Mutating a minibinder against a DUF2288 protein

The target is a DUF2288 domain-containing protein from Pseudomonadota.

Target sequence: MRQPTLEDIDRAQVNLETAQIAWRELQPYFARGATVAVKAELDLVEVAFQMSKDNRPQVAQWLERGQIGRVTDEQALAWYEADTLVWAVVARPYVLVQEEKRPT

Starting minibinder sequence: DFKEKIKEAGKEMANIFGFEGLKELGSDLGYESIEEFKEIVALMIRLHLRKKGVSEELEKKFKEAWNKYFDDKEEFDKIIKDVKNN

Predicted structure:
Amino acid sequence: MRQPTLEDIDRAQVNLETAQIAWRELQPYFARGATVAVKAELDLVEVAFQMSKDNRPQVAQWLERGQIGRVTDEQALAWYEADTLVWAVVARPYVLVQEEKRPT
Amino acid sequence: DFKEKIKEAGKEMANIFGFEGLKELGSDLGYESIEEFKEIVALMIRLHLRKKGVSEELEKKFKEAWNKYFDDKEEFDKIIKDVKNN
């Protein structure tokens, strides 16, 4: 039997902590500025994993490219009014959120 | 002290829910207060339970228990014991 790598175990742990939740349930975290939006082209679990490893160069690159960023007031209002369901995971002290893709 | 309290809480929550990420919550996490810590842990618990597909009723009971952890540990223990026996 092959053992998983330490990274395999850590990523699996992040995935176990990732779930769908209504954006309306995240208002206290948004109000504190703790919510970070992750664009659809990125893997939410991978972003949370790299942040947990304090990968500052990678996080800086995502920020510079606009692939992650704090949820804006405009986005938060749109998600609230639409009762949007998001994928969420805690990457202390932030809450990472990614809009659920619409079915085709 | 404050940091010791949150480290102990993280270990207990990790044991209860079987996820190891909570064990290290008491480290240098930058929390300003126990209330801020409580809000983050509540969300981590909710996401964990939501991932497992537990009922809304059970989620509410765990939320109630967690709200008691620092102020009424005896009540917390009673709620957790009741939940585990069901």

All structures and binding effects here are predictions from modeled interfaces, not measurements.

The first step makes E39L/L43V in the binder's third helix. E39 has a backbone hydrogen bond with target Y29 and a salt bridge to target R32, while L43 nestles among the target's L26, Y29, V90 and V95. For this variant, predicted association is strongly disfavored relative to the starting design, which remains the running best. The model cannot place it reliably. Leucine cannot form the salt bridge and valine may underfill the hydrophobic patch, so either could be responsible.

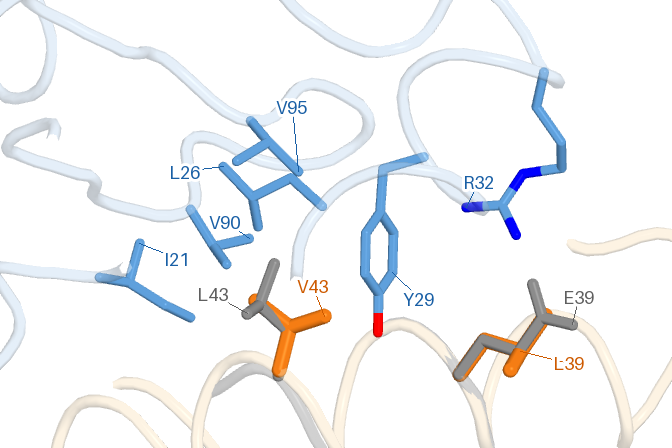
E39L/L43V laid onto the earlier pose near target Y29, R32 and V90, with old side chains gray, new ones orange and target residues blue. In every panel, a dashed line is a polar contact in that particular model; the text follows the consensus of the predictions, so the two can differ.

Next comes G21S/R50P. Binder G21, in the second helix, grazes target E17 and R92, and R50, in the third, forms a salt bridge with target E25. Modeling suggests a large loss of affinity, and the bound arrangement is uncertain. Proline is a natural suspect, since it removes the charge and tends to break helices, but the serine may contribute.

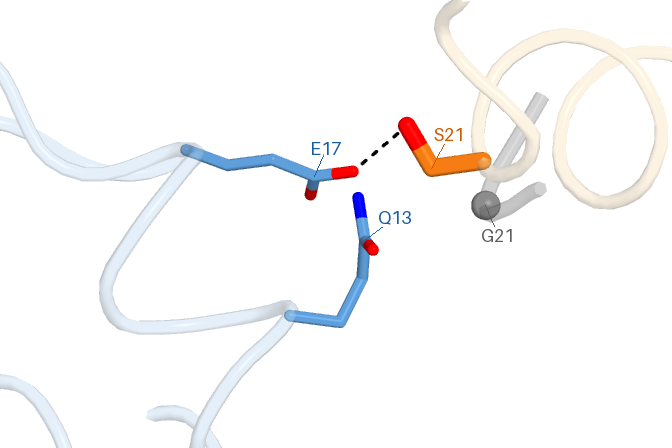
G21S beside target Q13 and E17.

L43P/R46K changes the leucine on the patch around target Y29, along with binder R46, which also pairs with target E25. The change is predicted to hurt. No trustworthy pose emerges. Lysine keeps the positive charge, so a proline distorting the third helix seems the likelier cause.

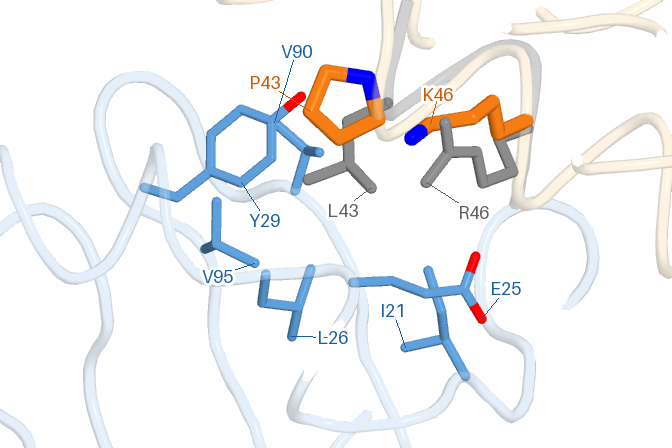
L43P/R46K laid onto the earlier pose near target E25, L26, Y29 and V90.

E39V/K51N replaces the glutamate paired with target R32 and a third-helix lysine that hydrogen-bonds to the backbone of target N15 and T18 while leaning on L16. The variant is expected to associate less readily than the running best. V39 keeps the backbone bond and rests against target Y29, but the salt bridge is gone. N51 bonds to the backbone of target N15, L16 and T18. With the hydrogen bonds preserved, the cost may lie in losing either charge.

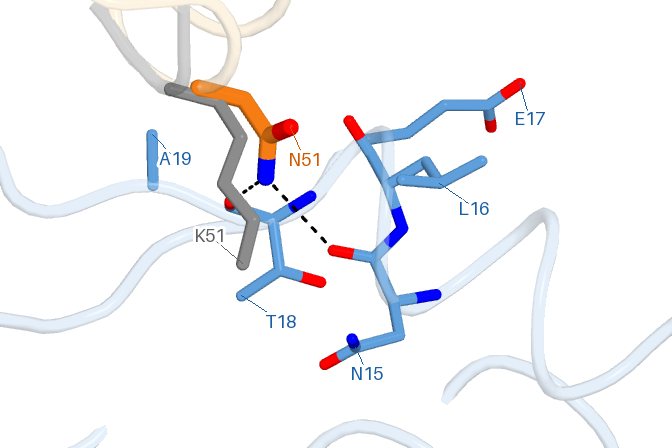
K51N with target N15, L16 and T18.

In G21S/M44W, the glycine near target E17 and R92 changes together with third-helix M44, which lies against target V90. This variant is a worse predicted binder than the running best, and its placement is unresolved. Tryptophan may be too bulky here, although G21S has now appeared in two losing pairs and could be a liability itself.

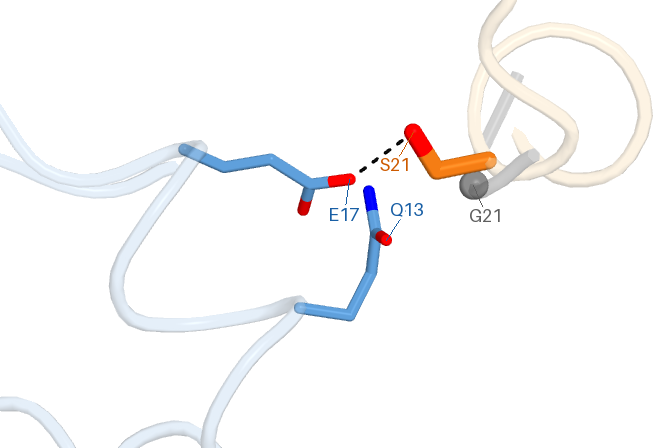
The G21S site in this pair, with target Q13 and E17.

F19T/L47K alters a binder loop residue resting on target E17 and a third-helix leucine surrounded by target A19, I21, A88 and V89. Next to the running best, the variant is predicted to bind far worse. There is no dependable structure to inspect, but burying a lysine's charge among those nonpolar residues would probably be costly.

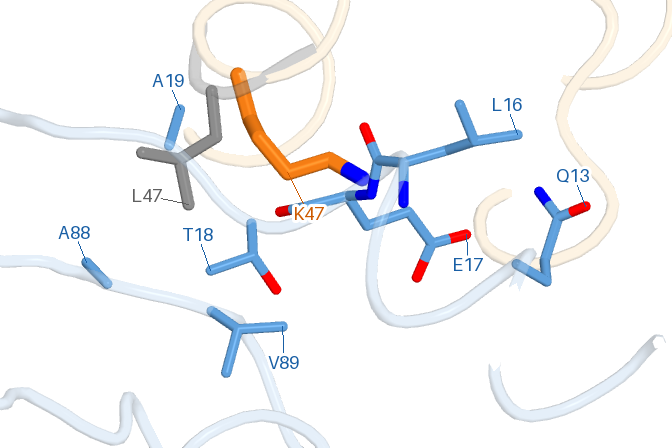
L47K laid onto the earlier pose near target A19, A88 and V89.

The next step combines F19N/E20P/E39S/I40M. Binder F19 contacts target E17, second-helix E20 brushes target Q13, E39 engages target Y29 and R32, and its neighbor I40 also meets Y29. Computed association is favored over the running best, and all four mutations carry forward. N19 still contacts E17, while P20 has no steady partner. S39 keeps the backbone bond to Y29 and hydrogen-bonds to R32, and M40 lightly touches target V90 and R92 through V95. The salt bridge at 39 thus appears dispensable in this setting. Proline might steady the start of its helix, but no single mutation can take the credit.

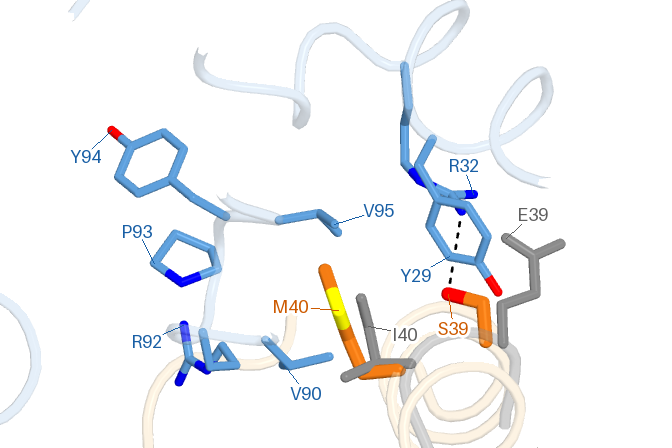
E39S and I40M with target Y29, R32, V90 and V95.

On this new background comes L43F/R46K. Binder L43 still sits among target L26, Y29, V90 and V95, and R46 now hydrogen-bonds to the backbone of target E25. Modeled affinity drops sharply, with no convincing bound pose. Phenylalanine may overfill a site that valine would underfill, though neither is tested alone and lysine may be a poor substitute at 46.

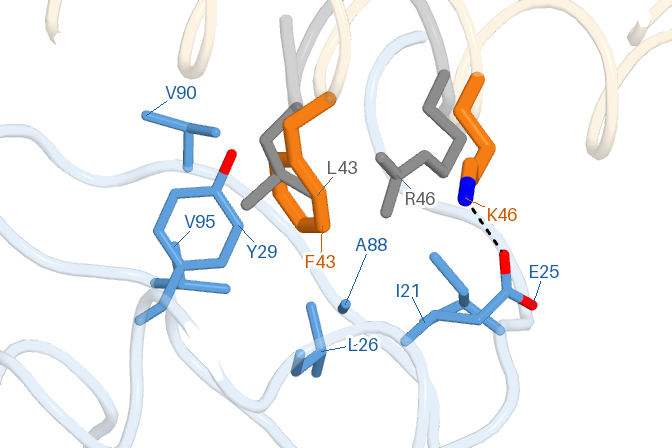
L43F/R46K among target E25, L26, Y29, V90 and V95.

S39Q/K51Y swaps the serine bonded to target Y29 and R32 and the lysine bonded to the backbone of target N15 and T18. In the prediction, the change seems to hurt. Q39 keeps the serine's bonds and binder M40 gains contact with target V90, but Y51 only lies against target L16. The lost backbone bonds or lost charge at 51 offer the simplest explanation.

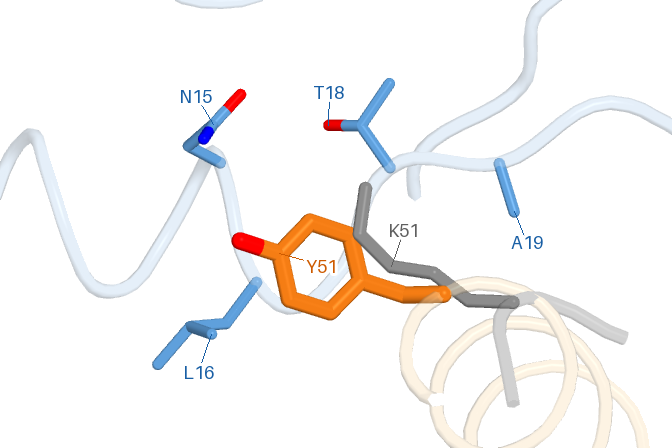
K51Y beside target N15, L16, T18 and A19.

L47I/R50N takes the leucine against target A19, I21, A88 and V89, and an arginine paired with target E25. The variant is computed to associate much less readily than the running best, and its position on the target is unclear. Isoleucine branches closer to the backbone and may fit poorly, while asparagine lacks arginine's reach and charge.

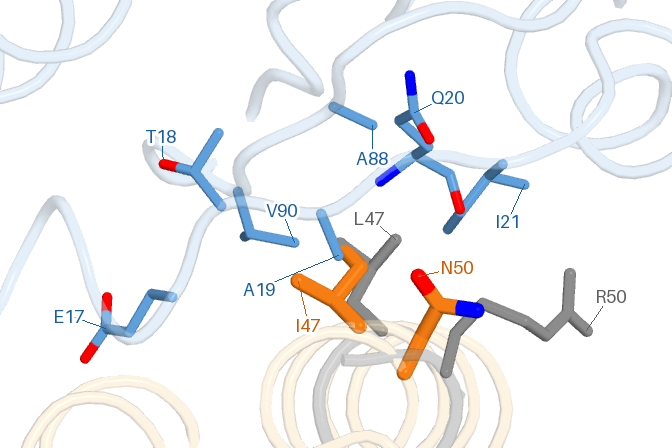
L47I/R50N with target A19, Q20, I21 and A88.

S27E/L29E puts glutamates in the binder's second helix and the following loop, where neither old residue has a lasting target contact. The variant is a better predicted binder and becomes the running best. Neither glutamate makes a steady contact either, so direct contacts do not explain the gain. Extra negative charge in the vicinity of target R92 is one possibility.

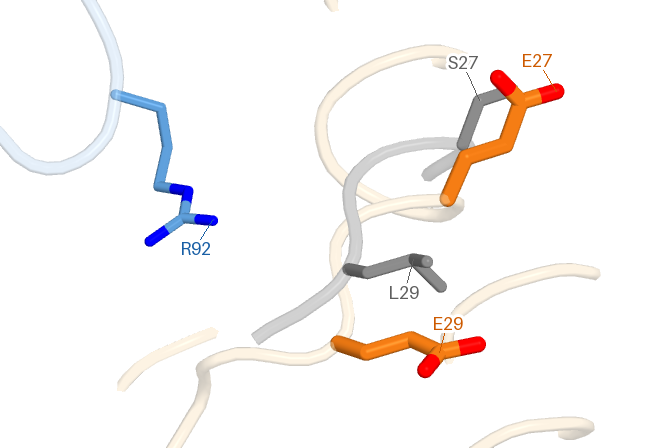
S27E/L29E shown with target R92.

Y31E/E36G follows. Binder Y31, in a loop, just reaches target R92, and third-helix E36, which touched target R32 at the start, now has no regular partner. Beside the running best, this variant is expected to bind far worse. Neither new residue holds on to the target. Binder M40 gains contact with target V95, but D28 loses its packing against R92 and R46 its backbone bond to target E25. Glycine may loosen the helix, or removing tyrosine may unsettle the loop.

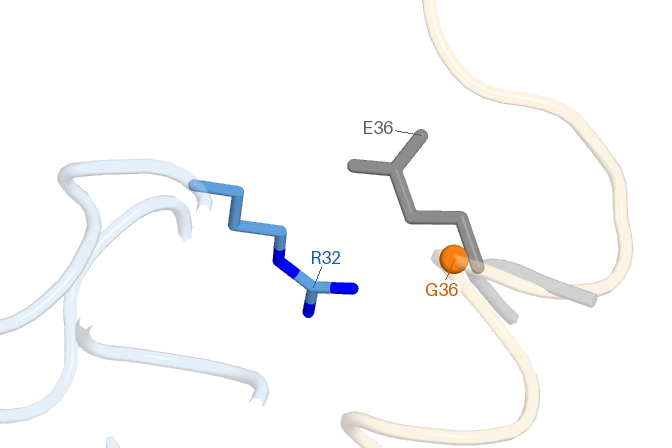
E36G shown with target R32.

N19Y/D28I changes two binder loop residues: N19 skims target Q13 and E17, and D28 lies against target R92 in a salt bridge. Association is heavily disfavored in the model, relative to the running best. Y19 settles against E17, and I28 still touches R92 but cannot pair with its charge. That missing salt bridge is the likeliest cause, though the tyrosine could share the blame.

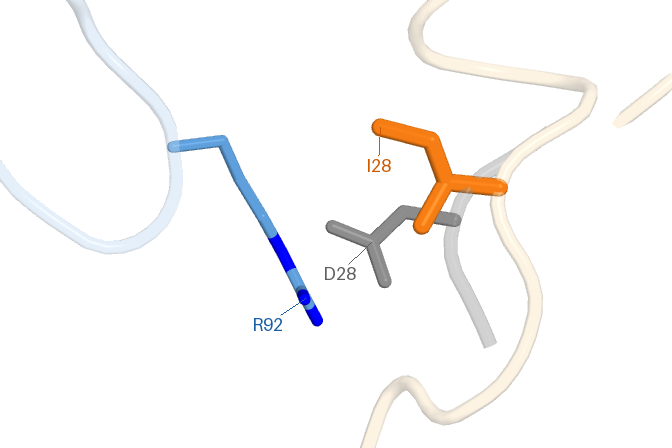
D28I next to target R92.

N19I/E36Q revisits the asparagine near target Q13 and E17 and the unpartnered glutamate in the third helix. Modeling suggests the binder gains affinity, and both mutations join the running best. I19 rests on E17, while Q36 has no persistent contact. Binder H48 gains a hydrogen bond to E17, and R46 gives up its backbone bond to target E25, though it has a salt bridge there. Closer contact around E17 may explain the gain, but the two mutations cannot be separated.

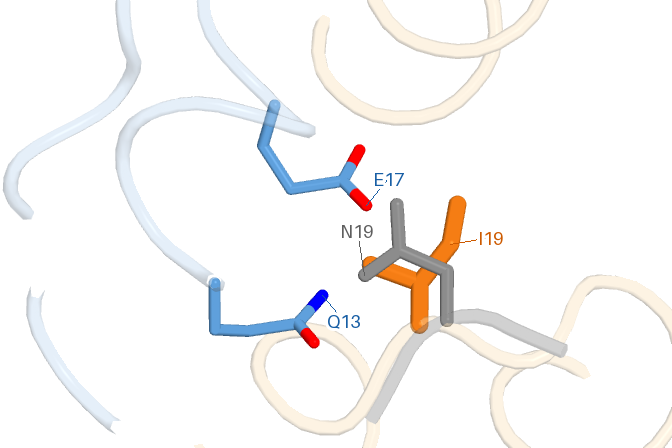
N19I with target Q13 and E17.

L25T/D28E/L47M/R50Y spans two regions. Second-helix L25 and loop residue D28 both contact target R92, while L47 occupies the patch around target I21 and A88, and R50 pairs with target E25. The change is predicted to hurt badly, and the model finds no reliable way to seat the binder. Altering two leucines and two salt-bridging residues at once may disturb too much of the fit.

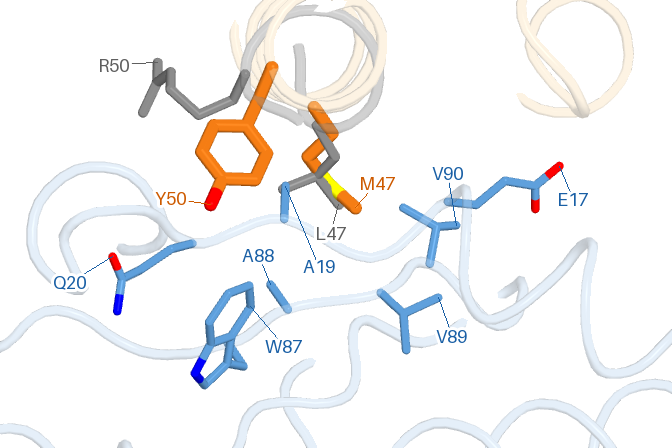
L47M and R50Y near target A19, Q20, A88 and V89.

Then comes I19H/S39G/L43E/R46K. On the target, I19 touches E17, S39 bonds to Y29 and R32, L43 fills the patch around L26 and V90, and R46 lies along I21 while pairing with E25. The variant is predicted to associate far less readily than the running best. Its pose is uncertain, but a charged glutamate in a hydrophobic site is a plausible culprit, perhaps compounded by glycine in the helix.

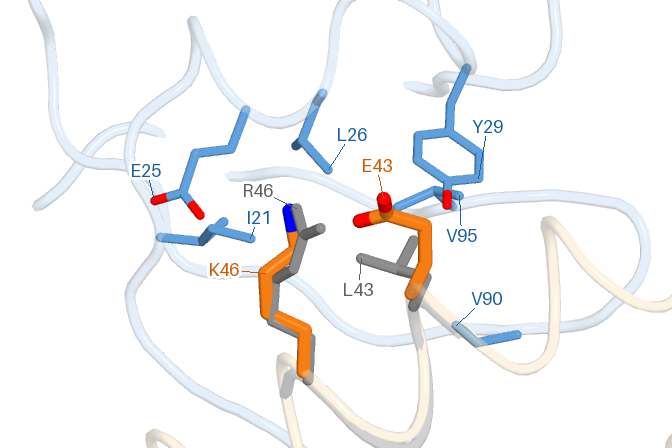
L43E and R46K laid onto the earlier pose near target I21, E25, L26 and Y29.

E24K/K51S replaces a second-helix glutamate that forms a salt bridge with target R92, and the lysine that bonds to target N15 and T18 and lies against L16 and A19. The modeled variant is a worse binder than the running best. K24 only grazes R92, S51 makes faint contact with target L16, T18 and A19, and binder H48 loses its bond to target E17. Like charges probably repel at 24, and serine seems too short at 51.

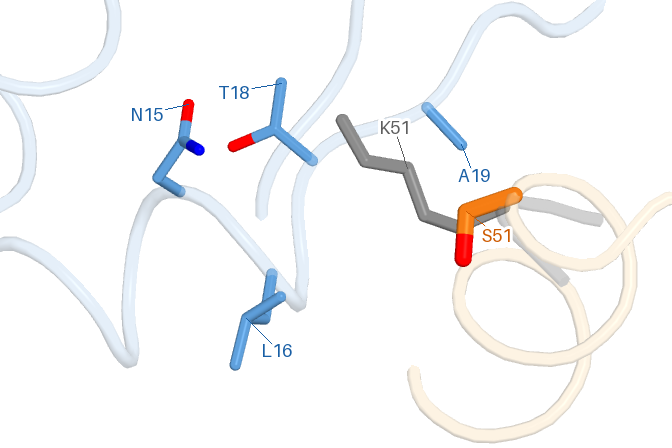
K51S with target N15, L16, T18 and A19.

The best design overall is the one reached with N19I/E36Q. It differs from the start by F19I/E20P/S27E/L29E/E36Q/E39S/I40M and is predicted to bind far better, through a confidently modeled interface.

Final sequence: DFKEKIKEAGKEMANIFGIPGLKELGEDEGYESIEQFKSMVALMIRLHLRKKGVSEELEKKFKEAWNKYFDDKEEFDKIIKDVKNN

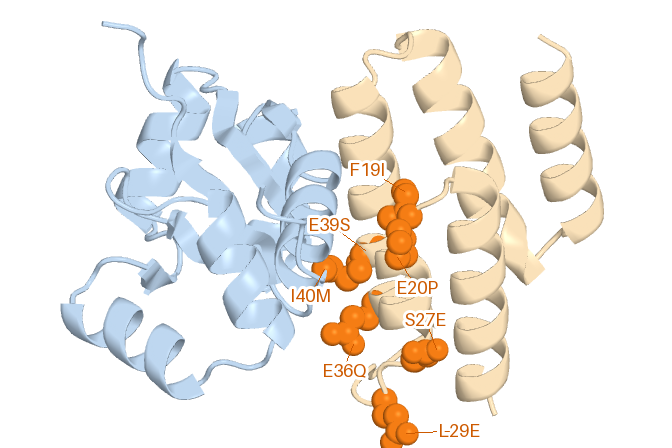
The whole final complex, target pale blue and binder pale orange, with side chains that differ from the start as orange spheres.

The predictions favor a binder whose third helix lays two leucines onto the target's hydrophobic surface: L43 against target L26, Y29, V90 and V95, and L47 against target A19, I21, A88 and V89. Binder M40 and M44 extend that packing around V90. Every variant replacing either leucine fares worse, even with another nonpolar residue. This suggests that shape matters, although each replacement comes with other mutations.

Around that core, the favored side chains match the target's polar groups. Arginines at binder 46 and 50 pair with target E25, lysine at 51 reaches the backbone of target N15 and T18, H48 bonds to target E17, and serine at 39 suffices for target R32. Binder I19 and P20 rest against target E17 and Q13, respectively. Target R92 is held by the binder's acidic E24 and D28 and nonpolar L25, and added glutamates at 27 and 29 are favored as a pair without steady contacts of their own.

The predictions argue against putting charges in the leucine sites, proline or glycine in the third helix, or short or aromatic residues at 51, and against removing the charged partners of target E25 and R92. The predicted gains all come from changes around the edges that leave the two leucines and those partners in place.